# Recognition of an actinomycete fatty acid:CoA ligase by a minibinder

The target was a fatty acid:CoA ligase from Actinomycetes, possibly one domain of it: MARADDMIVSAGYNIAGPEVEEALLRHPDVLEAAVVGRPDERRGEIVVAHVVLREGVPRTEETVAALREFTKKEIVPYKCPREIEFTDALPRTPTGKLQRFRLRNGALQFPRD

The starting design was a helical minibinder of 85 residues: SRARLRRQAALLFLEILFKRYPDYHEKYRDFDENIEQMDKIALEAMREFYRDNPEEFGRIAREVLRRHGGEYEFALEEILHEVRQ

Co-folded model of the target and the binder:
């Protein structure tokens, strides 16, 4: 199961970020996914997905809608991302481990050069 | 709180319900979009299911307790009382 710091509490329900990541990764246009909680006044947290798309896939509202619809078919609705943000790369350690905490700190941290 | 446990019990129930009954999953796919209505719509889905499938309702409720623990027992009993009315 997910570690405690990988859990998102949204509207009173515990959501494992990795479960949502796995659902997104089943979509053929998704190369990488990192799912974190973001503070929200009404829900406590909302589910936010940071997605690296495969080459040639457009970063449009249509792509966001398609990914949300896909995850709604794969997992229960309240676990689905409320927001999807596209990025060129996800933050990782030199050994390749995903650093989700960098995505939770309010501002995305992108690799330099 | 008691309200948080009740919401959690309903959502855990719906997770099992939607996996076992795709028609319910599709009909209620947007139940959580409006947080002010979410609890009411969840109860509506559970009431509809109980009306047509009372024995399976009980089986799903016990599966929630088996998977997630006895702390949801009171909440599920409250919900059962409401959907039977």
């Amino acid at each position: 199961m997910a570690r405690a710091d990988d859990m998102i509490v949204s509207a009173g329900y515990n959501i494992a970020g990795p479960e949502v990541e796995e659902a997104l990764l089943r979509h053929p246009d998704v190369l990488e996914a990192a799912v974190v909680g973001r503070p929200d006044e009404r829900r406590g947290e909302i589910v936010v997905a940071h997605v690296v798309l495969r080459e040639g896939v457009p970063r449009t509202e249509e792509t966001v809608a398609a990914l949300r619809e896909f995850t709604k078919k794969e997992i229960v609705p309240y676990k689905c991302p409320r927001e999807i943000e596209f990025t060129d790369a996800l933050p990782r350690t030199p050994t390749g481990k995903l650093q989700r905490f960098r995505l939770r700190n309010g501002a995305l941290q992108f690799p330099r050069d | 709180s008691r309200a948080r446990l009740r919401r959690q019990a309903a959502l855990l129930f719906l997770e099992i319900l939607f996996k076992r009954y795709p028609d319910y999953h599709e009909k209620y796919r947007d139940f959580d979009e409006n947080i002010e209505q979410m609890d009411k719509i969840a109860l509506e889905a559970m009431r509809e299911f109980y009306r047509d499938n009372p024995e399976e309702f009980g089986r799903i409720a016990r599966e929630v307790l088996r998977r997630h623990g006895g702390e949801y027992e009171f909440a599920l009993e409250e919900i059962l009382h409401e959907v039977r009315q």

The site on the target combined exposed hydrophobic groups (Tyr13, Val76, Pro77 and Tyr78) with charged residues, mostly basic (Arg42, Arg43, Lys72, Lys79 and Arg82). The binder met it with its first three helices and the loop between the second and third.

All structures and effects on binding described here were computed, not measured. Every mutation was in the binder, and each candidate was compared with its parent, the best design up to that point.

## 1. Leu11→Ser/Ile35→Pro

The Leu11→Ser/Ile35→Pro pair was predicted to boost binding. In helix 1, Leu11 had rested on target Tyr13 and Tyr78, hydrogen-bonding to the latter through its backbone. Serine touched both rings and offered Tyr78 a side-chain hydrogen bond instead. Pro35 kept isoleucine's contacts with target Arg42 and Arg43, and its rigid ring may have steadied the start of helix 3.

Nearby, binder Arg7 and Gln8 lost hydrogen bonds to the target backbone, while His25 gained contact with target Lys73. Neither mutation could be credited alone, and both were carried forward.

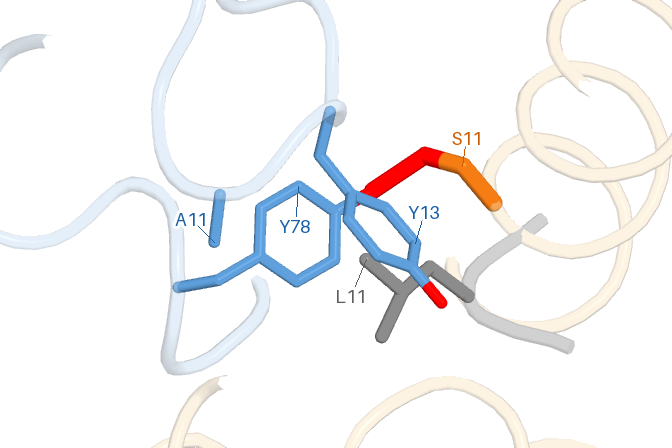
Leu11→Ser beside target Ala11, Tyr13 and Tyr78, with the old side chain gray, the new one orange and target residues blue. These views use one predicted model apiece and draw its polar contacts as dashes; the text goes by what most predictions agree on, which may be fewer bonds.

## 2. Pro35→Asp

With Pro35→Asp, the candidate was a much poorer predicted binder, and no reliable complex emerged. An acid might seem suited to target Arg42 and Arg43, but arginine also has a hydrocarbon stem and a flat face. Isoleucine and proline had both lain against these residues, suggesting that nonpolar contact mattered more here than opposite charge.

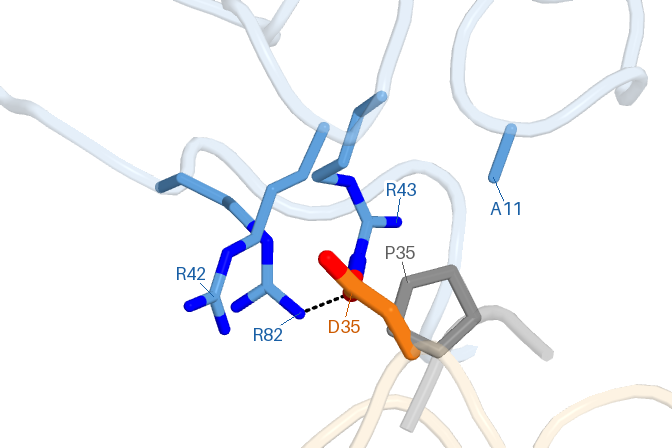
Pro35→Asp near target Arg42, Arg43 and Arg82.

## 3. Phe18→Tyr

Phe18→Tyr was predicted to diminish binding sharply, leaving the binder's placement uncertain. From helix 1, phenylalanine had covered target Val76 and Pro77. The added hydroxyl may have crowded this nonpolar contact or been buried without a partner.

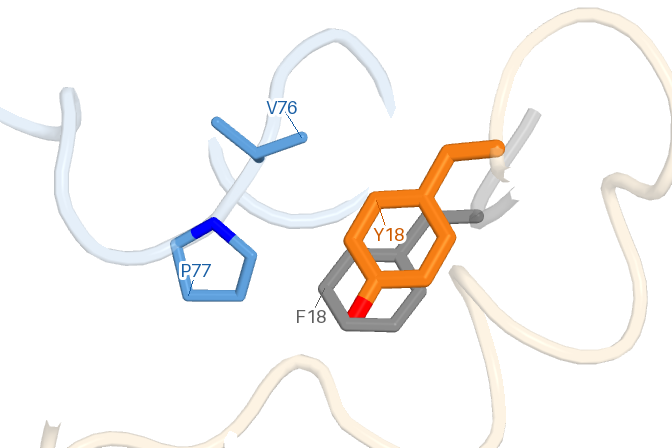
Phe18→Tyr with target Val76 and Pro77.

## 4. Arg7→Val/Glu36→Asp

Predicted binding was essentially unchanged by Arg7→Val/Glu36→Asp. Valine in helix 1 still touched target Tyr13, though it gave up arginine's contact with Gly12. In helix 3, the shorter acid preserved the salt bridge to target Arg42. Both positions appeared to allow some latitude, and the parent was retained.

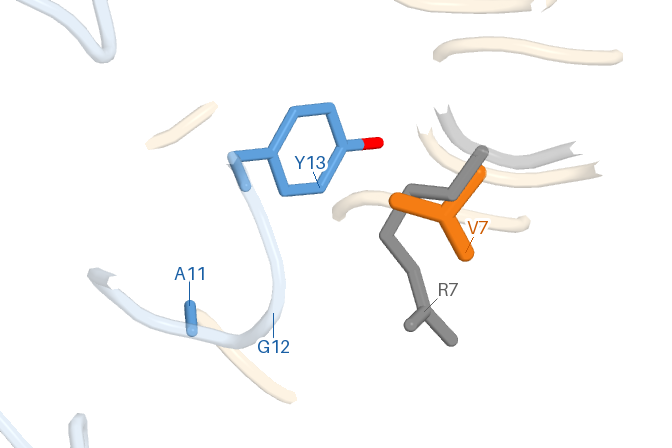
Arg7→Val beside target Ala11, Gly12 and Tyr13.

## 5. Arg29→Trp/Met38→Gln

The candidate bearing Arg29→Trp/Met38→Gln was a far poorer predicted binder, with no dependable binding geometry. Arg29 in helix 2 had formed a salt bridge with target Glu69, despite lying near the like charge of Lys72. Met38 in helix 3 had nestled against target Tyr13 and Tyr78. One mutation removed a charge and the other made a nonpolar contact polar, and this candidate could not separate their effects.

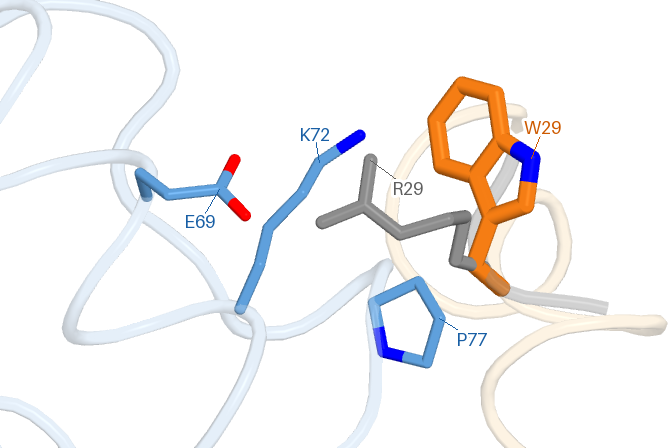
Arg29→Trp, superimposed on the parent's pose, near target Glu69, Lys72 and Pro77.

## 6. Phe18→Thr

Phe18→Thr gave a much poorer predicted binder that could not be positioned with confidence. Threonine is short, branched and partly polar, and probably could not cover target Val76 and Pro77 as the phenyl ring had.

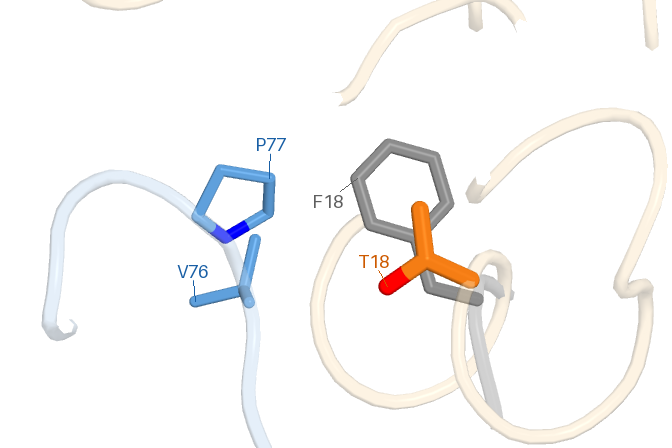
Phe18→Thr with target Val76 and Pro77.

## 7. Arg29→Trp/Asn34→Asp

Together, Arg29→Trp/Asn34→Asp were predicted to diminish binding greatly. The parent had a salt bridge from Arg29 to target Glu69 and a hydrogen bond from loop residue Asn34 to target Arg42. Tryptophan could not form the first, whereas aspartate could in principle still pair with the arginine. Without a credible complex, the contribution of each remained unclear.

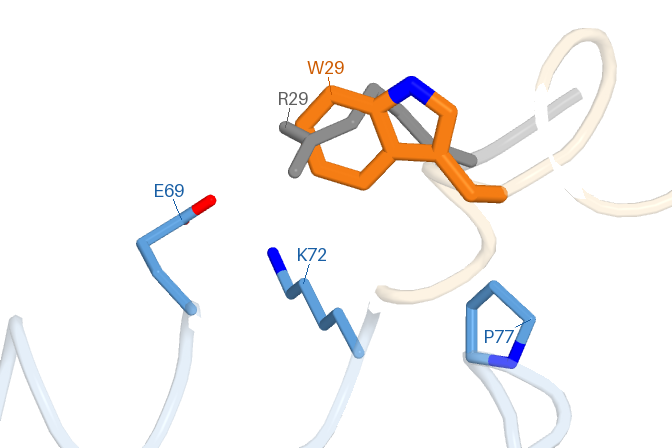
Arg29→Trp near target Glu69, Lys72 and Pro77.

## 8. Arg29→Trp/Ala42→Met

Arg29→Trp/Ala42→Met made a poorer predicted binder. Tryptophan lay across target Glu69, Lys72 and Lys73, with a backbone hydrogen bond to Lys72. In helix 3, methionine made firm contact with target Tyr13, which alanine had only grazed, and binder Glu33 gained a salt bridge to target Arg82. These additions apparently did not make up for the lost charge pair with target Glu69.

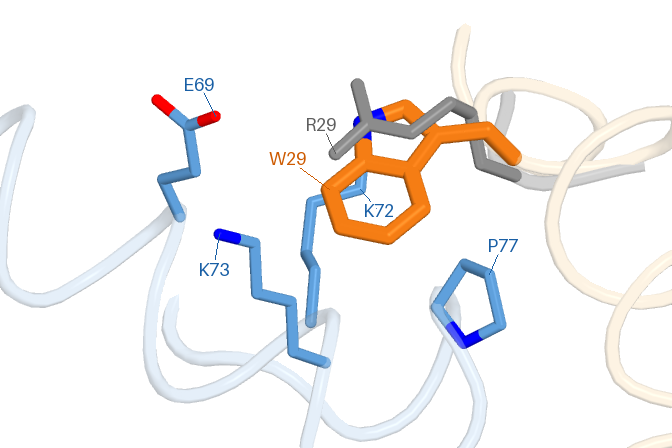
Arg29→Trp among target Glu69, Lys72, Lys73 and Pro77.

## 9. Phe18→Ala/Arg67→Glu

The Phe18→Ala/Arg67→Glu combination was predicted to diminish binding. Alanine no longer reached target Val76 or Pro77, and binder His25 lost contact with target Lys73. Position 67, in helix 4, stayed clear of the target with either side chain, so the missing ring was the likelier cause. The decline was milder than with tyrosine or threonine, hinting that a misplaced hydroxyl cost more than a gap, although the second mutation clouded the comparison.

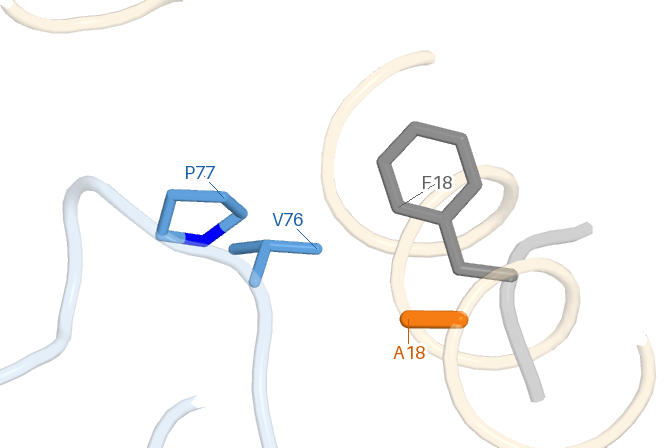
Phe18→Ala with target Val76 and Pro77.

## 10. Arg29→Trp

On its own, Arg29→Trp was predicted to diminish binding. The indole again spread over target Glu69, Lys72 and Lys73, and the backbone hydrogen-bonded to Lys72. With no other mutation involved, the result suggested that a broad aromatic contact was worth less on this charged surface than arginine's salt bridge to target Glu69.

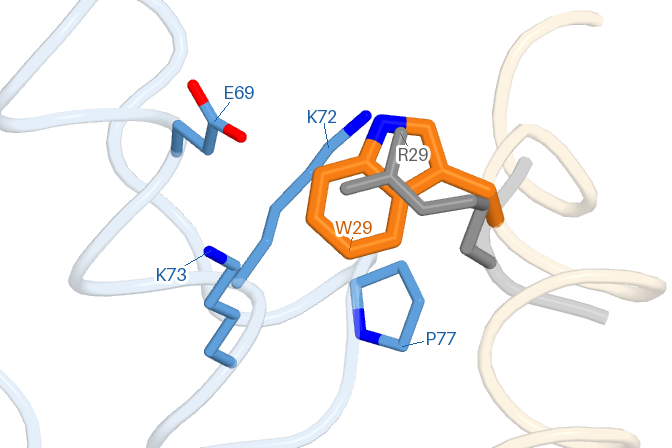
Arg29→Trp among target Glu69, Lys72, Lys73 and Pro77.

## 11. Asp30→Leu/Asp39→Asn

Asp30→Leu/Asp39→Asn produced a far poorer predicted binder with no well-defined pose. Asp30 in helix 2 had paired with target Lys72, and Asp39 in helix 3 had hydrogen-bonded to target Tyr13. Leucine cannot form a salt bridge, and asparagine is a weaker acceptor than aspartate. Either change, or the loss of two negative charges facing a basic site, could have been responsible.

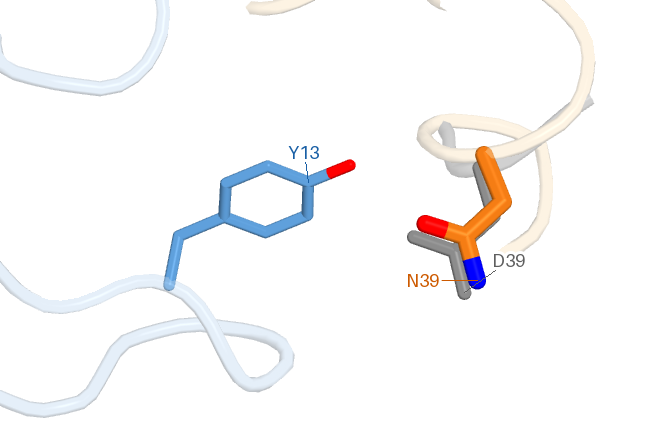
Asp39→Asn, superimposed on the parent's pose, beside target Tyr13.

## 12. Phe31→Ile/Glu44→Asn

The Phe31→Ile/Glu44→Asn candidate was a better predicted binder. In the loop, Phe31 had touched target Pro77 and Tyr78, whereas isoleucine kept only Tyr78. Binder Asp32 also lost contact with target Pro77, but His25 gained it, and Ser11 added a backbone hydrogen bond to target Tyr78.

The smaller side chain may have let its neighbors settle more favorably. Position 44 in helix 3 had no lasting target contact before or after, though an indirect effect could not be excluded. Both mutations passed into the new parent.

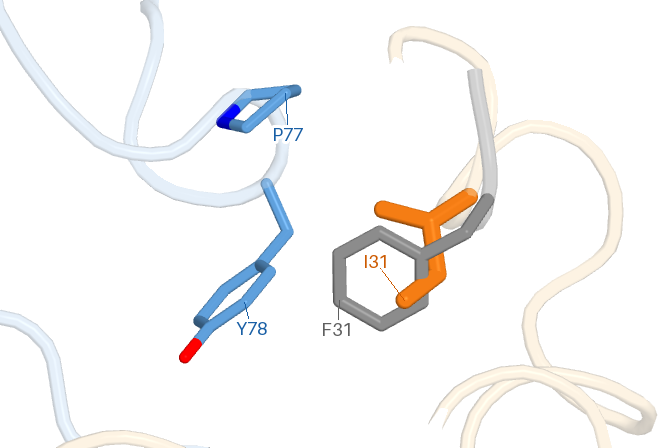
Phe31→Ile beside target Pro77 and Tyr78.

## 13. Glu15→Asp/Met38→Leu

Glu15→Asp/Met38→Leu was predicted to diminish binding. Like glutamate, aspartate in helix 1 touched target Val76 and paired with Lys79, close to the like charge of Glu19. Leucine kept methionine's contact with target Tyr13 but lost Tyr78, while binder Asp32 gained a salt bridge to target Arg43. The shorter acid or the branched leucine may have fitted less well, but the contacts did not settle which.

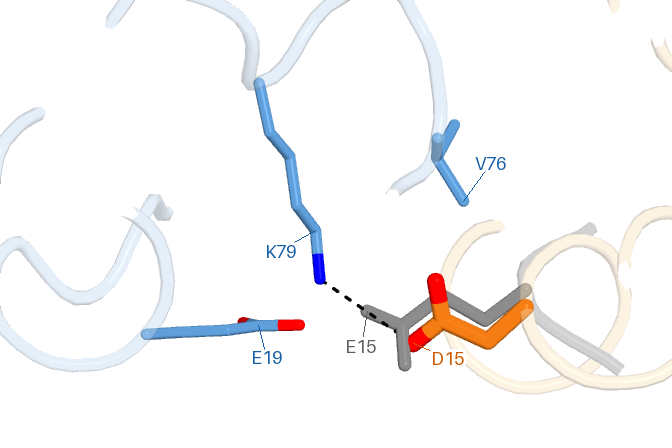
Glu15→Asp among target Glu19, Val76 and Lys79.

## 14. Glu15→Ile/Pro35→Asp

A much poorer predicted binder resulted from Glu15→Ile/Pro35→Asp, and its placement was unreliable. Isoleucine could not reproduce the salt bridge to target Lys79, and aspartate again replaced the ring lying against target Arg42 and Arg43. Since Pro35→Asp had been highly unfavorable alone, little could be concluded about position 15.

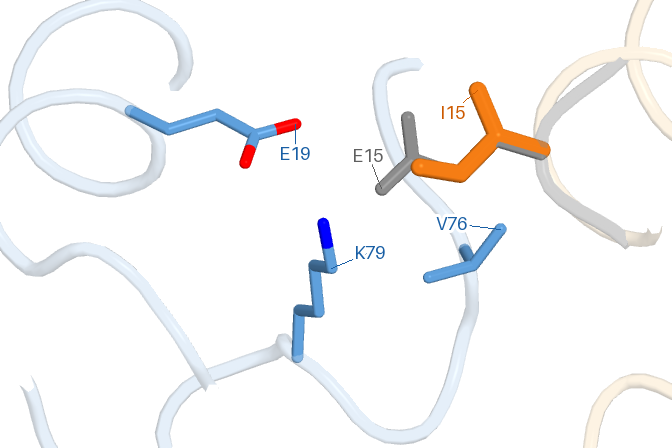
Glu15→Ile, superimposed on the parent's pose, near target Glu19, Val76 and Lys79.

## 15. Arg29→Leu/Glu33→Leu

Arg29→Leu/Glu33→Leu was predicted to diminish binding severely, yielding no convincing complex. Leu29 lacked the charge to pair with target Glu69. Glu33 had hydrogen-bonded to target Arg43 through its backbone, which leucine could also do in principle, but the mutation took an acid from a loop facing several arginines. Nonpolar side chains seemed ill suited to at least one of these positions.

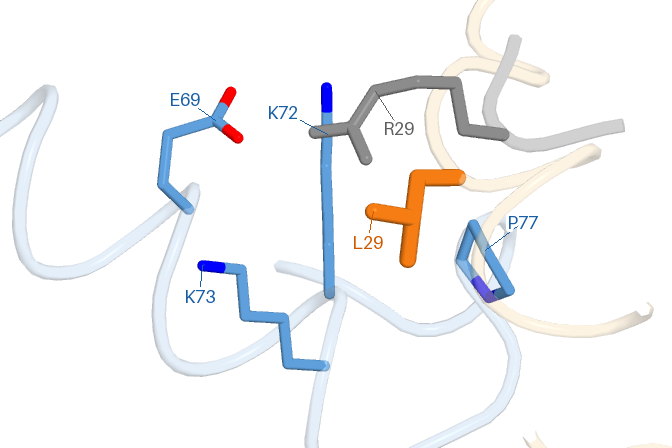
Arg29→Leu near target Glu69, Lys72, Lys73 and Pro77.

## 16. Glu15→Arg/Pro35→Asn

With Glu15→Arg/Pro35→Asn, the design became a far poorer predicted binder and lacked a trustworthy pose. Arginine might have attracted target Glu19, but it put a positive charge where glutamate had paired with target Lys79. Asparagine replaced proline's nonpolar contact with target Arg42 and Arg43 by a polar group. Either could have accounted for the decline.

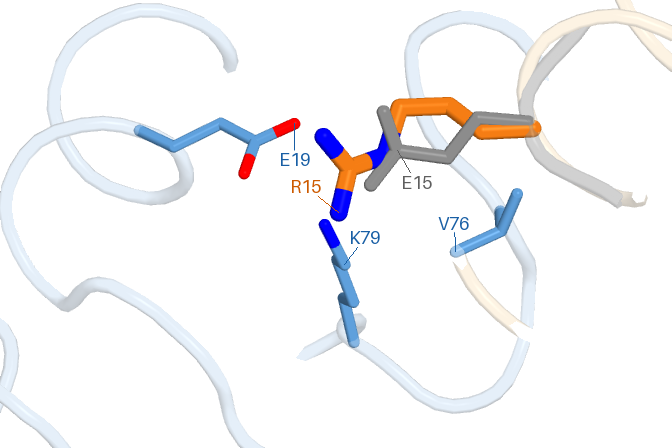
Glu15→Arg, superimposed on the parent's pose, near target Glu19, Val76 and Lys79.

## 17. Asn34→Asp/Ala42→Met

The Asn34→Asp/Ala42→Met pair was predicted to boost binding. Asn34 had only brushed target Arg42 in this parent, and aspartate formed a salt bridge with it. Methionine extended alanine's marginal contact with target Tyr13 to cover Tyr78 as well, and binder Arg29 gained a backbone hydrogen bond to target Lys72.

Each mutation had appeared earlier in a poorer predicted binder, but alongside Arg29→Trp, which may have masked any benefit. Their separate contributions remained unknown, and both were kept.

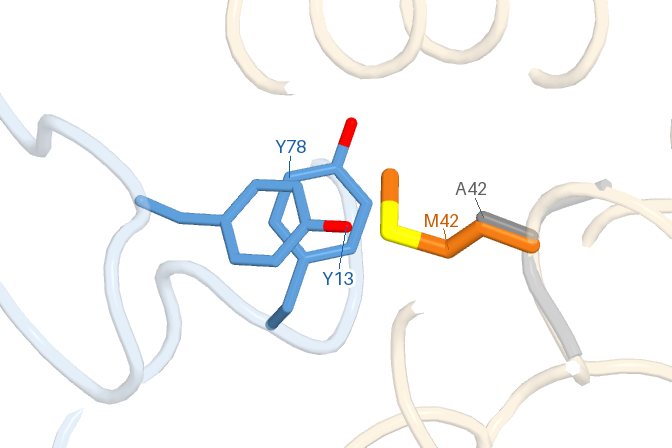
Ala42→Met beside target Tyr13 and Tyr78.

## 18. Arg7→Asn/Glu15→Arg

Arg7→Asn/Glu15→Arg was predicted to diminish binding steeply, and the binder's position was left unresolved. Asparagine shortened a side chain that had lain along target Gly12 and Tyr13, while Arg15 again reversed the charge facing target Lys79. Position 7 had accepted valine earlier, making the charge reversal the more plausible cause.

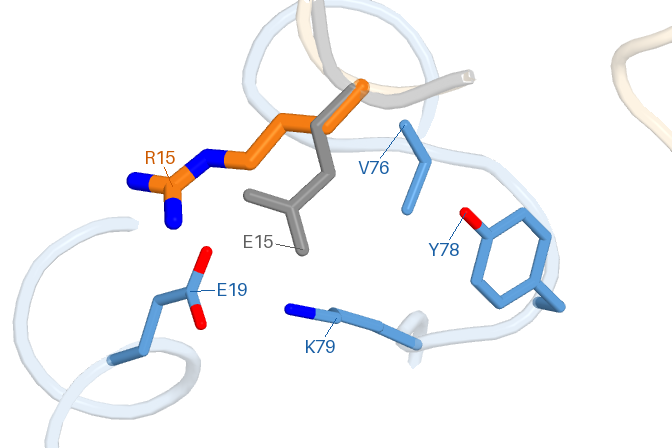
Glu15→Arg, superimposed on the parent's pose, near target Glu19, Val76, Tyr78 and Lys79.

## 19. Met38→Gln

Met38→Gln gave a better predicted binder and was retained. Glutamine kept the contact with target Tyr13 but lost Tyr78, while neighboring binder Asp39 came to rest against target Tyr13. The contacts explained the gain only in part. With binder Met42 now covering both tyrosines, position 38 may have been free to take an unbranched polar residue. That support had been absent when glutamine was paired with Arg29→Trp and when leucine was tried here.

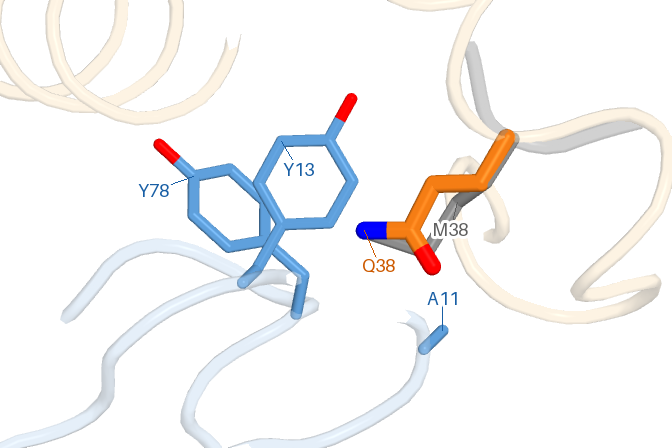
Met38→Gln near target Ala11, Tyr13 and Tyr78.

## What the target asks of a binder

Candidate 19 was the best design overall and a far better predicted binder than the starting design, with a confidently modelled interface. It carried Leu11→Ser/Phe31→Ile/Asn34→Asp/Ile35→Pro/Met38→Gln/Ala42→Met/Glu44→Asn.

Its sequence was: SRARLRRQAASLFLEILFKRYPDYHEKYRDIDEDPEQQDKIMLNAMREFYRDNPEEFGRIAREVLRRHGGEYEFALEEILHEVRQ

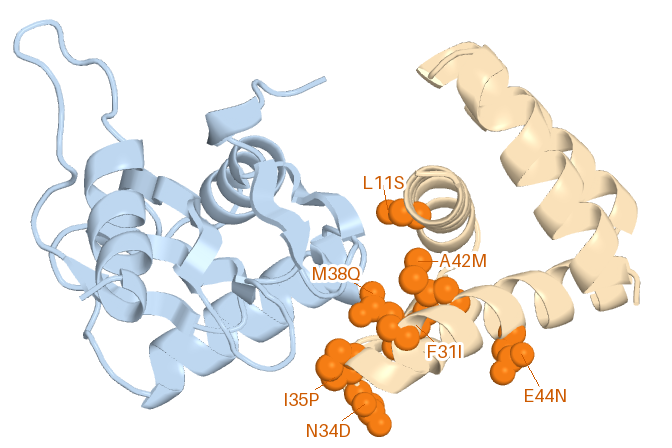
The final complex, with the target pale blue, the binder pale orange and side chains that differ from the start as orange spheres.

The predictions favored nonpolar cover of the target's hydrophobic patch: binder Phe18 over Val76 and Pro77, Ile31 against Pro77 and Tyr78, and Met42 across both tyrosines. Polar residues suited the patch's margins, with binder Ser11 hydrogen-bonding to target Tyr78, Asp39 to Tyr13 and His25 to the backbone of Lys72 and Ile75. Glutamine was preferred to methionine at position 38 when Met42 was present.

Around the patch, they favored complementary charges: binder Glu15 with target Lys79, Arg29 with Glu69, Asp30 with Lys72, Asp32 with Arg82 and Asp34 with Arg42. Position 35 was the exception, where nonpolar proline suited the target's arginines.

The clearest things to avoid, according to the predictions, were tyrosine or threonine at binder position 18, tryptophan at 29 and aspartate at 35. Paired mutations also argued, less directly, against shrinking Phe18 to alanine, reversing the charge at 15 or stripping acids from the face that met this basic site.